# Side-chain swaps in an antibody Fv against Cas2

Target, the bacterial CRISPR-associated endoribonuclease Cas2: MRQTYVVAYDISDPKRLRKVYKTMRGYGEHVQLSVFRCELTEMERLELRGKLGEIIHHREDQVLFVDVGPAHGRAMTSFSSIGRPYGQAPLLAIVV

Starting antibody Fv: VH: QVQLQESGPGLVKPSQTLSLTCSFSGFSLTDEDLAVGWIRQPSGKGLEWLAYIDSDDFTEYNPSLKSRLTISKDTSKNQVSLKITSVTAADTAVYFCARGDSLGFDYWGQGTLVTVSS VL: DIQMTQSTSSLSASVGDRVTITCRASQRIRNYLAWYQQKPGKAVKLLIYYANKLESGVPSRFSGSGSGTDYTLTISSLQQEDFATYFCQQFIYFPLTFGQGTKLEIK

Predicted structure:
């Protein structure tokens, strides 16, 4: 069962920020600066949290996981935008 | 001492593939946090970043050219290569390779001119 | 994508002048900004990283400042060797992007 997550992060150090970005590129689509859309199984979600946990500074950094529902359900229509259009492409699971 | 040097064909015909090599010394792409990027500059114009590859084989491309670009490395030879397929006159530029970390490109090659012409 | 804008394409000045070159990002870049110097026939040189930190070997007459979206490079007393083109660049969000450049010419 895949759930769609919006993963947003605020990382205070440039080395850690680059590592977080690289990690997220293996799990989802870059949507905006420091914001990714990911379609994850529970195992992939736990794996991602573990990898990010080894990178971030737990006092200074924040990573938010927002569960927007099943990947083939409400999450398919949960994104809208103003300004530059958001174009939704099929996501593929990518292992880094 | 860190040094980078670009090499390329000089002249390439339209529709062909442009191949560039960056040879470097004074560092290795086995070192954590180091990367090599490619940047180009058409005559009289600004700098345009093309591609990036780091010690972990992570790659990134300029999205406006992504379908035509391939970056690769040969760590044993201290070389990074860039290929650009289906070239046109718009690809005429000086091409630079540069070493980077998380804060900027701290060492650059001298650049190599590539002209795309019939 | 983050657009970097240097609104002045060329600037004339005399030796000894104080010169300020500006750079604006289309979104906040949290001081992850570099300044480069380019002279004909020479390799591009990193001057400033992290908005205000001087790269090793760069003369102290160069300084960087700014925050958020607005950044400046200052040369406190212009020297003959400082006539060059100056680029800003954000180096934290892909795609990496440069400003258009500001050419500093002898008056």
């Amino acid at each position: 069962m895949r759930q769609t997550y919006v993963v947003a992060y605020d990382i205070s150090d440039p080395k850690r920020l680059r590592k977080v970005y690289k990690t997220m590129r293996g799990y989802g689509e870059h949507v905006q600066l420091s914001v990714f859309r990911c379609e994850l199984t529970e195992m992939e979600r736990l794996e991602l949290r573990g990898k990010l946990g080894e990178i971030i500074h737990h006092r200074e950094d924040q990573v938010l996981f927002v569960d927007v529902g099943p990947a083939h359900g409400r999450a398919m229509t949960s994104f809208s935008s103003i300004g530059r259009p958001y174009g939704q492409a099929p996501l593929l699971a990518i292992v880094v | 001492q860190v040094q980078l040097q670009e090499s390329g064909p000089g002249l390439v015909k339209p529709s062909q593939t442009l191949s560039l090599t960056c040879s470097f010394s004074g560092f290795s792409l086995t070192d954590e946090d180091l990367a090599v990027g490619w940047i180009r500059q058409p005559s009289g114009k600004g700098l345009e970043w093309l591609a990036y590859i780091d010690s972990d084989d992570f790659t990134e491309y300029n999205p406006s050219l992504k379908s035509r670009l391939t970056i690769s490395k040969d760590t044993s030879k201290n070389q990074v290569s860039l290929k650009i397929t289906s070239v046109t006159a718009a690809d005429t530029a000086v091409y630079f390779c540069a070493r980077g970390d998380s804060l900027g490109f701290d060492y650059w090659g001298q650049g190599t001119l590539v002209t795309v012409s019939s | 994508d983050i657009q970097m804008t240097q609104s002045t394409s060329s600037l004339s000045a005399s030796v000894g002048d104080r010169v300020t070159i500006t750079c604006r990002a289309s979104q906040r870049i949290r001081n992850y900004l570099a300044w480069y110097q380019q002279k004909p026939g020479k390799a591009v040189k990193l001057l400033i990283y992290y908005a205000n930190k001087l790269e090793s070997g760069v003369p102290s007459r160069f300084s960087g400042s700014g925050s958020g979206t607005d950044y400046t490079l200052t040369i406190s007393s212009l020297q003959q060797e400082d006539f060059a083109t100056y680029f800003c660049q954000q180096f934290i969000y892909f795609p990496l992007t440069f400003g258009q450049g500001t050419k500093l010419e002898i008056k």

The target site centres on a basic helical stretch: Pro14, Lys15, Leu17, Arg18, Lys19, Tyr21, Lys22 and Arg25. Target residues Asp10 to Asp13, His30 and Leu33 complete it.

Numbering is sequential along each chain, and binder residues are marked heavy-chain or light-chain. The structures and binding effects, however plausible, are computed rather than measured.

## Step 1: heavy-chain D56N, light-chain F94N

Does heavy-chain D56N + light-chain F94N reduce affinity?

Prediction: Yes, affinity seems to decrease. In the starting design, heavy-chain Asp56 forms a salt bridge with target Lys22, and light-chain Phe94 lies against target Arg18 and Tyr21. The variant has no reliable pose, but asparagine supplies neither the charge nor the ring.

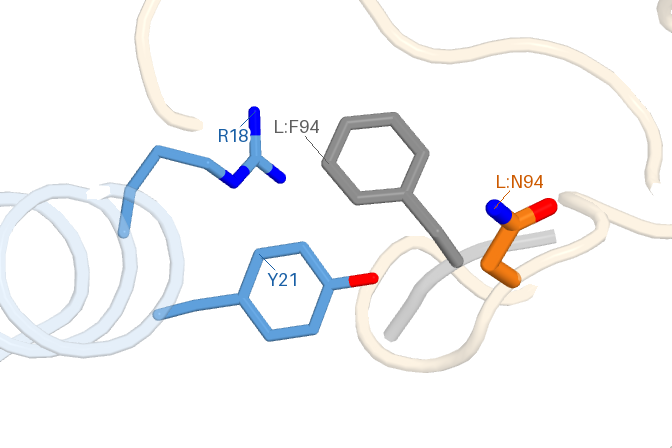
Light-chain F94N laid onto the earlier pose, with the old side chain gray, the new one orange, and target Arg18 and Tyr21 blue. Dashes in these pictures mark polar contacts in a single prediction; the text counts only contacts that most of the models share.

## Step 2: heavy-chain E60Q+L103P, light-chain Y93R

Does heavy-chain E60Q+L103P + light-chain Y93R improve on the starting design?

Prediction: No, binding is expected to decline. Heavy-chain Glu60 gives up the charge that pairs with target Arg25, while heavy-chain Leu103 and light-chain Tyr93, which cover target Pro14 and Leu33 respectively, are replaced. The new pose is uncertain, and any of these swaps could be responsible.

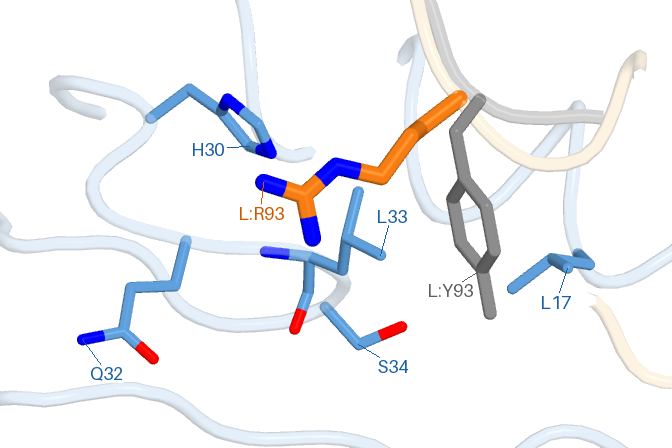
Light-chain Y93R laid onto the earlier pose, near target His30 and Leu33.

## Step 3: heavy-chain E60D+S102F, light-chain Y32F

What does heavy-chain E60D+S102F + light-chain Y32F do to affinity?

Prediction: It raises computed affinity, making this the best design so far. Heavy-chain Phe102 adds target Arg18 to serine's contacts with target Pro14 and Lys15. Light-chain Phe32 loses a hydrogen bond to the target Ser12 backbone but reaches Leu17 as well as Pro14. The shorter heavy-chain Asp60 leaves target Tyr21 yet still pairs with Arg25. Added nonpolar contact may outweigh the lost hydrogen bonds.

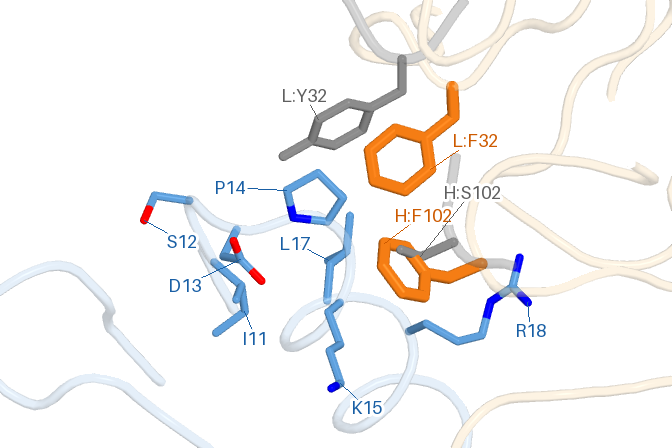
Heavy-chain S102F and light-chain Y32F near target Ser12, Pro14, Leu17 and Arg18.

## Step 4: light-chain F32Y+F91Y+Y93Q

After light-chain F32Y+F91Y+Y93Q, how well does the antibody bind?

Prediction: Probably far less well. Beforehand, light-chain Phe32 meets target Pro14 and Leu17, the light-chain Phe91 backbone hydrogen-bonds to target Arg18, and light-chain Tyr93 engages target His30, Leu33 and Ser34. Without a dependable new pose, the cause remains open.

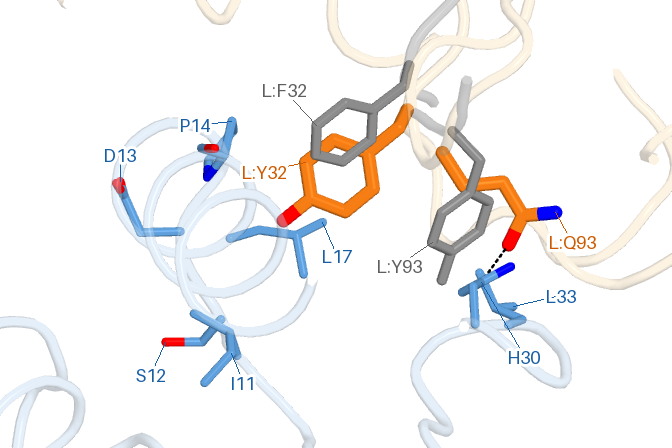
Light-chain F32Y+Y93Q near target Pro14, Leu17, His30 and Leu33.

## Step 5: heavy-chain D33S+F102H, light-chain F32Y

Does heavy-chain D33S+F102H + light-chain F32Y reduce affinity?

Prediction: Yes, it seems to fall sharply. The swaps remove the heavy-chain Asp33 charge facing target Lys15 and make both rings beside target Pro14 more polar. Either effect might matter, though the variant cannot be placed reliably.

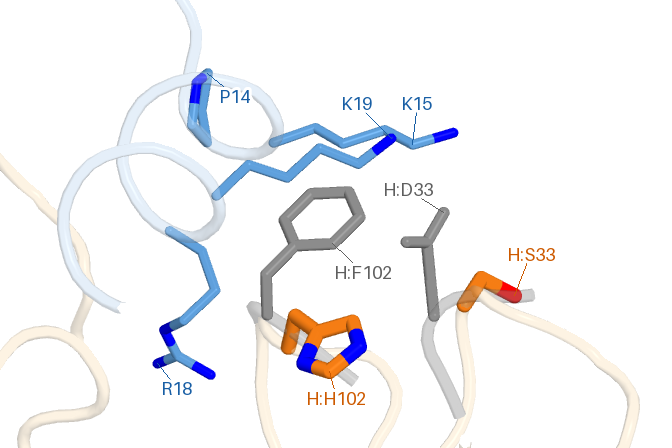
Heavy-chain D33S+F102H laid onto the earlier pose, near target Pro14, Lys15, Arg18 and Lys19.

## Step 6: heavy-chain G100D+F102S, light-chain F32Y+Y93Q

Does heavy-chain G100D+F102S + light-chain F32Y+Y93Q improve on the best design so far?

Prediction: Yes, modelled binding improves, and all four swaps carry forward. Heavy-chain Asp100 forms a salt bridge with target Arg18, where glycine makes no lasting contact. Heavy-chain Ser102 only grazes the surface phenylalanine covered. Light-chain Tyr32 retains target Pro14 and Leu17, while light-chain Gln93 keeps only target Leu33.

Elsewhere, heavy-chain Asp33 gains a bridge to target Lys19, and heavy-chain Tyr52 takes over from heavy-chain Asp56 at target Lys22. The new charge pairs plausibly compensate for reduced packing, although no swap is isolated.

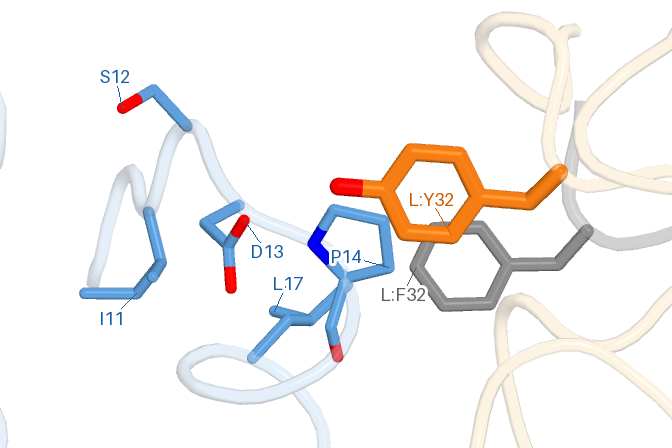
Light-chain F32Y near target Pro14 and Leu17.

## Step 7: heavy-chain E32D+G104A

What does heavy-chain E32D+G104A do to affinity?

Prediction: It leaves computed affinity about unchanged, so the step 6 design stays. Heavy-chain Asp32 reaches target Lys19 as glutamate does, and neither glycine nor alanine at heavy-chain position 104 steadily touches the target.

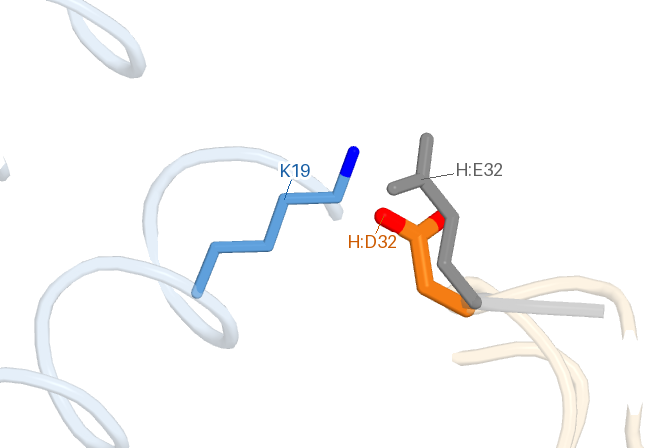
Heavy-chain E32D beside target Lys19.

## Step 8: heavy-chain S102F+L103I

After heavy-chain S102F+L103I, how well does the antibody bind?

Prediction: Probably less well. Heavy-chain Phe102 rests against target Arg18, but heavy-chain Ile103 keeps only target Pro14, losing Lys15. Salt bridges from heavy-chain Glu32 and Asp33 to target Lys19 and Lys15 also disappear, despite gains elsewhere. Since the same phenylalanine accompanies an improvement in step 3, isoleucine's shape or the changed surroundings may be responsible.

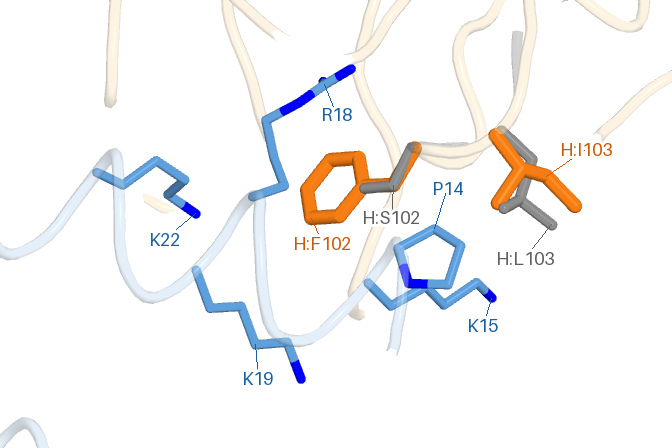
Heavy-chain S102F+L103I near target Pro14, Lys15 and Arg18.

## Step 9: heavy-chain A35G+D60E+S102G

Does heavy-chain A35G+D60E+S102G reduce affinity?

Prediction: No, affinity seems steady, and the swaps are not kept. Heavy-chain Glu60 preserves the bridge to target Arg25. Heavy-chain Gly102, like serine, merely brushes the target, and heavy-chain position 35 makes no stable contact either way.

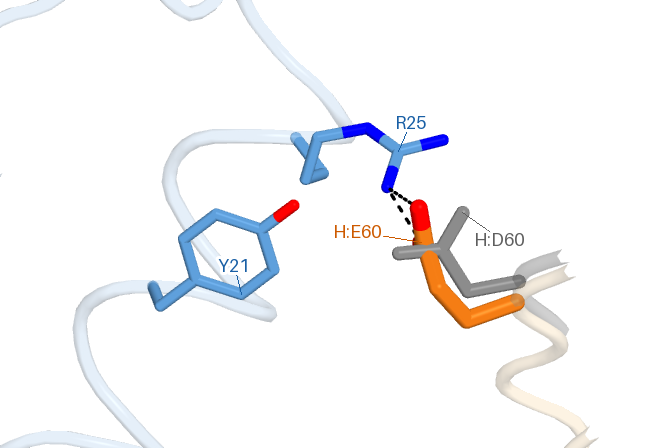
Heavy-chain D60E near target Tyr21 and Arg25.

## Step 10: heavy-chain F58Q+S102Y, light-chain R30M+Y32L

Does heavy-chain F58Q+S102Y + light-chain R30M+Y32L improve on the best design so far?

Prediction: No, modelled binding declines. Heavy-chain Phe58 spans target Tyr21, Lys22 and Arg25, whereas glutamine holds only Lys22. Light-chain Met30 loses arginine's hydrogen bond to the target Ile11 backbone. These losses may dominate, although light-chain Leu32 preserves tyrosine's contacts and heavy-chain Tyr102 lies along target Lys15, Lys19 and Lys22.

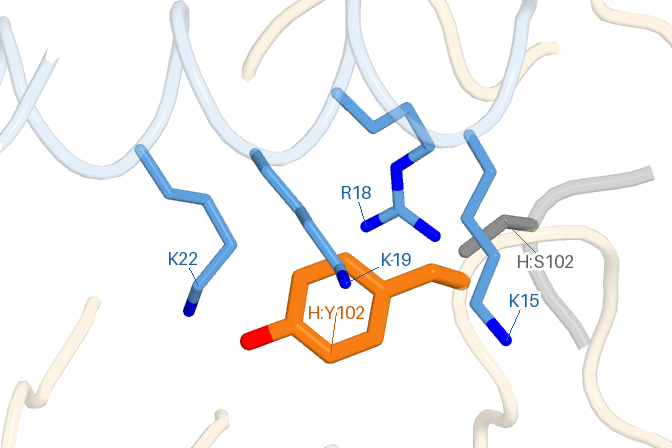
Heavy-chain S102Y near target Lys15, Arg18, Lys19 and Lys22.

## Step 11: heavy-chain E32D, light-chain Q93F+L96W

What does heavy-chain E32D + light-chain Q93F+L96W do to affinity?

Prediction: It greatly lowers computed affinity. Light-chain Phe93 adds contact with target His30 and Gln32, and light-chain Trp96 presses on target Arg18, which leucine only skims. However, heavy-chain Tyr52 loses its hydrogen bonds to target Arg18 and Lys22, and heavy-chain Asp32 misses target Lys19. Because heavy-chain E32D is tolerated in step 7, the added bulk may be disturbing neighbouring contacts.

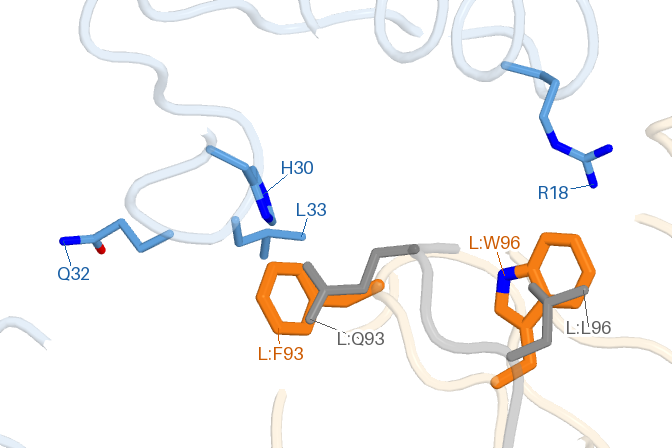
Light-chain Q93F+L96W near target Arg18, His30, Gln32 and Leu33.

## Step 12: heavy-chain E32P+D60E, light-chain F91Y

After heavy-chain E32P+D60E + light-chain F91Y, how well does the antibody bind?

Prediction: Probably about as well, so the step 6 design remains. Heavy-chain Pro32 forfeits the bridge to target Lys19, and light-chain Tyr91 loses its backbone hydrogen bond to target Arg18. Heavy-chain Glu60 keeps target Arg25 and adds a hydrogen bond to Tyr21, perhaps compensating.

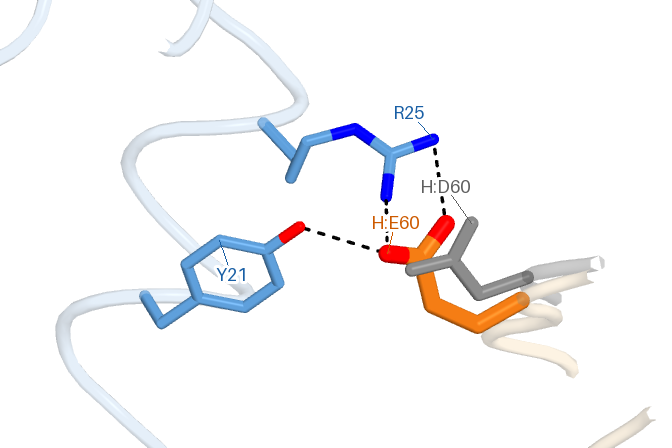
Heavy-chain D60E beside target Tyr21 and Arg25.

## Step 13: heavy-chain E32D+F58D+S102F, light-chain E55S

Does heavy-chain E32D+F58D+S102F + light-chain E55S reduce affinity?

Prediction: Yes, it seems to drop steeply. No trustworthy pose emerges, but removing the heavy-chain Phe58 ring from target Tyr21, Lys22 and Arg25 is a plausible cause. The other heavy-chain swaps have mixed histories, and light-chain Glu55 has no steady target contact to lose.

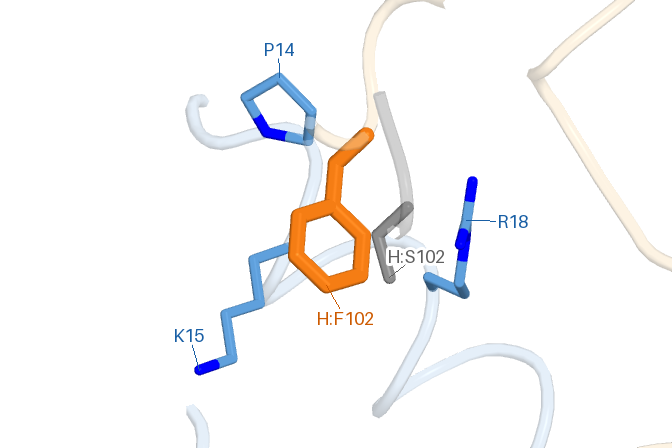
Heavy-chain S102F near target Pro14, Lys15 and Arg18.

## Step 14: heavy-chain A35G, light-chain F91Y

Does heavy-chain A35G + light-chain F91Y improve on the best design so far?

Prediction: Yes, binding is expected to improve, and both swaps carry forward. Heavy-chain Gly35, like alanine, makes no lasting target contact. Light-chain Tyr91 loses its backbone hydrogen bond and only grazes target Pro14 and Arg18. Heavy-chain Asp56 regains its bridge to target Lys22, but heavy-chain Asp33 releases target Lys15 and heavy-chain Tyr52 loses its hydrogen bonds. These contacts do not readily explain the gain.

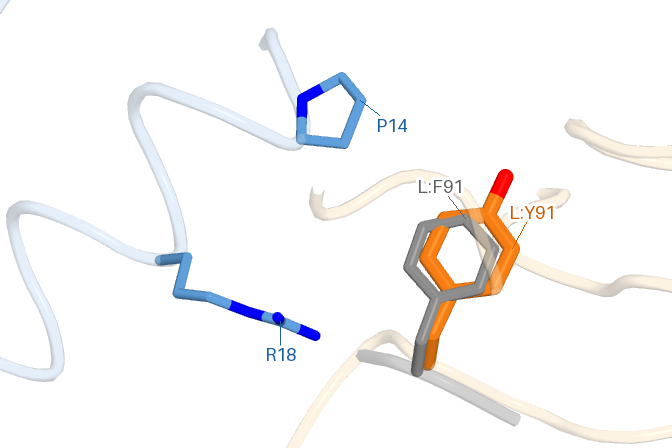
Light-chain F91Y near target Pro14 and Arg18.

## Step 15: heavy-chain Y52L+F58P, light-chain Y32E+Y91S

What does heavy-chain Y52L+F58P + light-chain Y32E+Y91S do to affinity?

Prediction: It lowers computed affinity substantially. Heavy-chain Pro58 retains only target Arg25, while light-chain Glu32 loses target Leu17 and puts a charge against nonpolar Pro14. Heavy-chain Leu52, like tyrosine, scarcely reaches target Arg18. Lost ring packing probably outweighs the backbone hydrogen bond that light-chain Ser91 makes to that arginine.

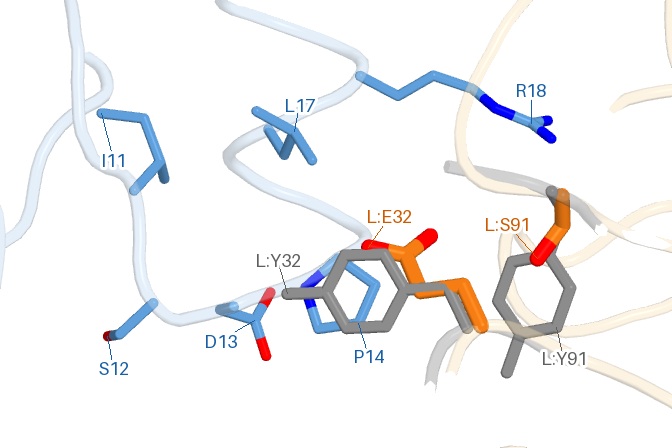
Light-chain Y32E+Y91S near target Pro14, Leu17 and Arg18.

## Step 16: heavy-chain D56L+F58I+D101I, light-chain F94I

After heavy-chain D56L+F58I+D101I + light-chain F94I, how well does the antibody bind?

Prediction: Probably much less well. The swaps remove an acid paired with target Lys22, another near target Lys15, and both rings against target Tyr21. The pose is unresolved, but hydrophobicity alone seems a poor substitute for charge and flat aromatic surfaces.

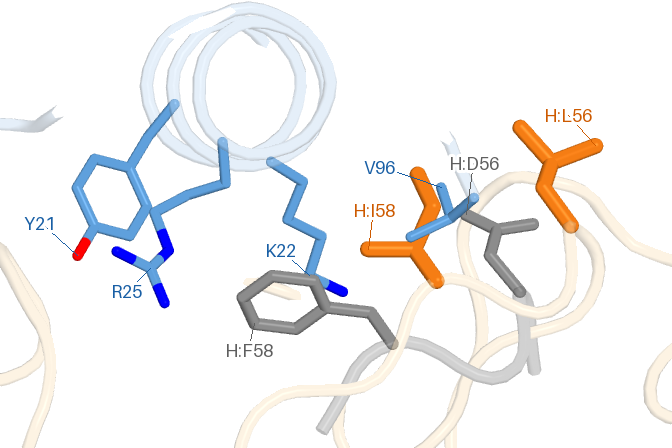
Heavy-chain D56L+F58I near target Tyr21, Lys22 and Arg25.

## What this target wants from a binder

The best design overall comes from step 14 and is predicted to bind far better than the start. It carries heavy-chain A35G+E60D+G100D and light-chain F91Y+Y93Q.

Final sequence: VH: QVQLQESGPGLVKPSQTLSLTCSFSGFSLTDEDLGVGWIRQPSGKGLEWLAYIDSDDFTDYNPSLKSRLTISKDTSKNQVSLKITSVTAADTAVYFCARDDSLGFDYWGQGTLVTVSS VL: DIQMTQSTSSLSASVGDRVTITCRASQRIRNYLAWYQQKPGKAVKLLIYYANKLESGVPSRFSGSGSGTDYTLTISSLQQEDFATYFCQQYIQFPLTFGQGTKLEIK

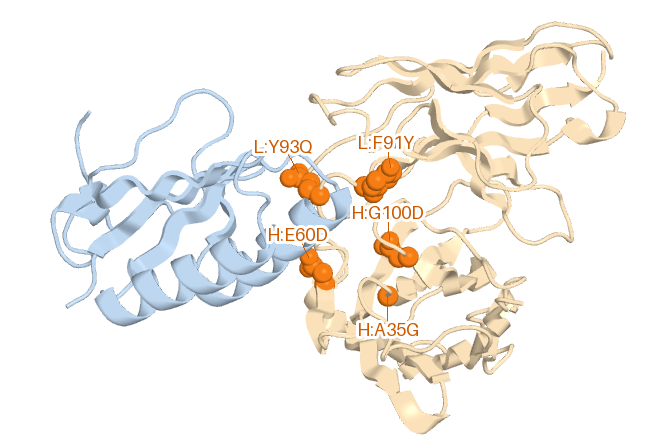
The final complex, with the target pale blue, the binder pale orange and side chains that differ from the start as orange spheres.

The predictions favor acids facing the basic helix: heavy-chain Glu32 and Asp33 at target Lys19, heavy-chain Asp54 and Asp56 at target Lys22, and heavy-chain Asp100 at target Arg18. Either acid at heavy-chain position 60 can pair with target Arg25, and heavy-chain Glu32 appears replaceable.

They also favor rings at heavy-chain position 58 and light-chain position 94 around target Tyr21, and tyrosine or phenylalanine at light-chain position 32 over target Pro14 and Leu17. Heavy-chain Leu103 covers target Pro14 and Lys15, light-chain Arg30 pairs with target Asp10, and light-chain Ile92 and Gln93 meet target Leu33.

Although every comparison involves combined swaps, the predictions consistently disfavor variants replacing heavy-chain Asp56, Phe58 or Leu103, or light-chain Phe94. Extra bulk brings no dependable benefit either: serine suffices at heavy-chain position 102, and tryptophan at light-chain position 96 accompanies a large predicted loss.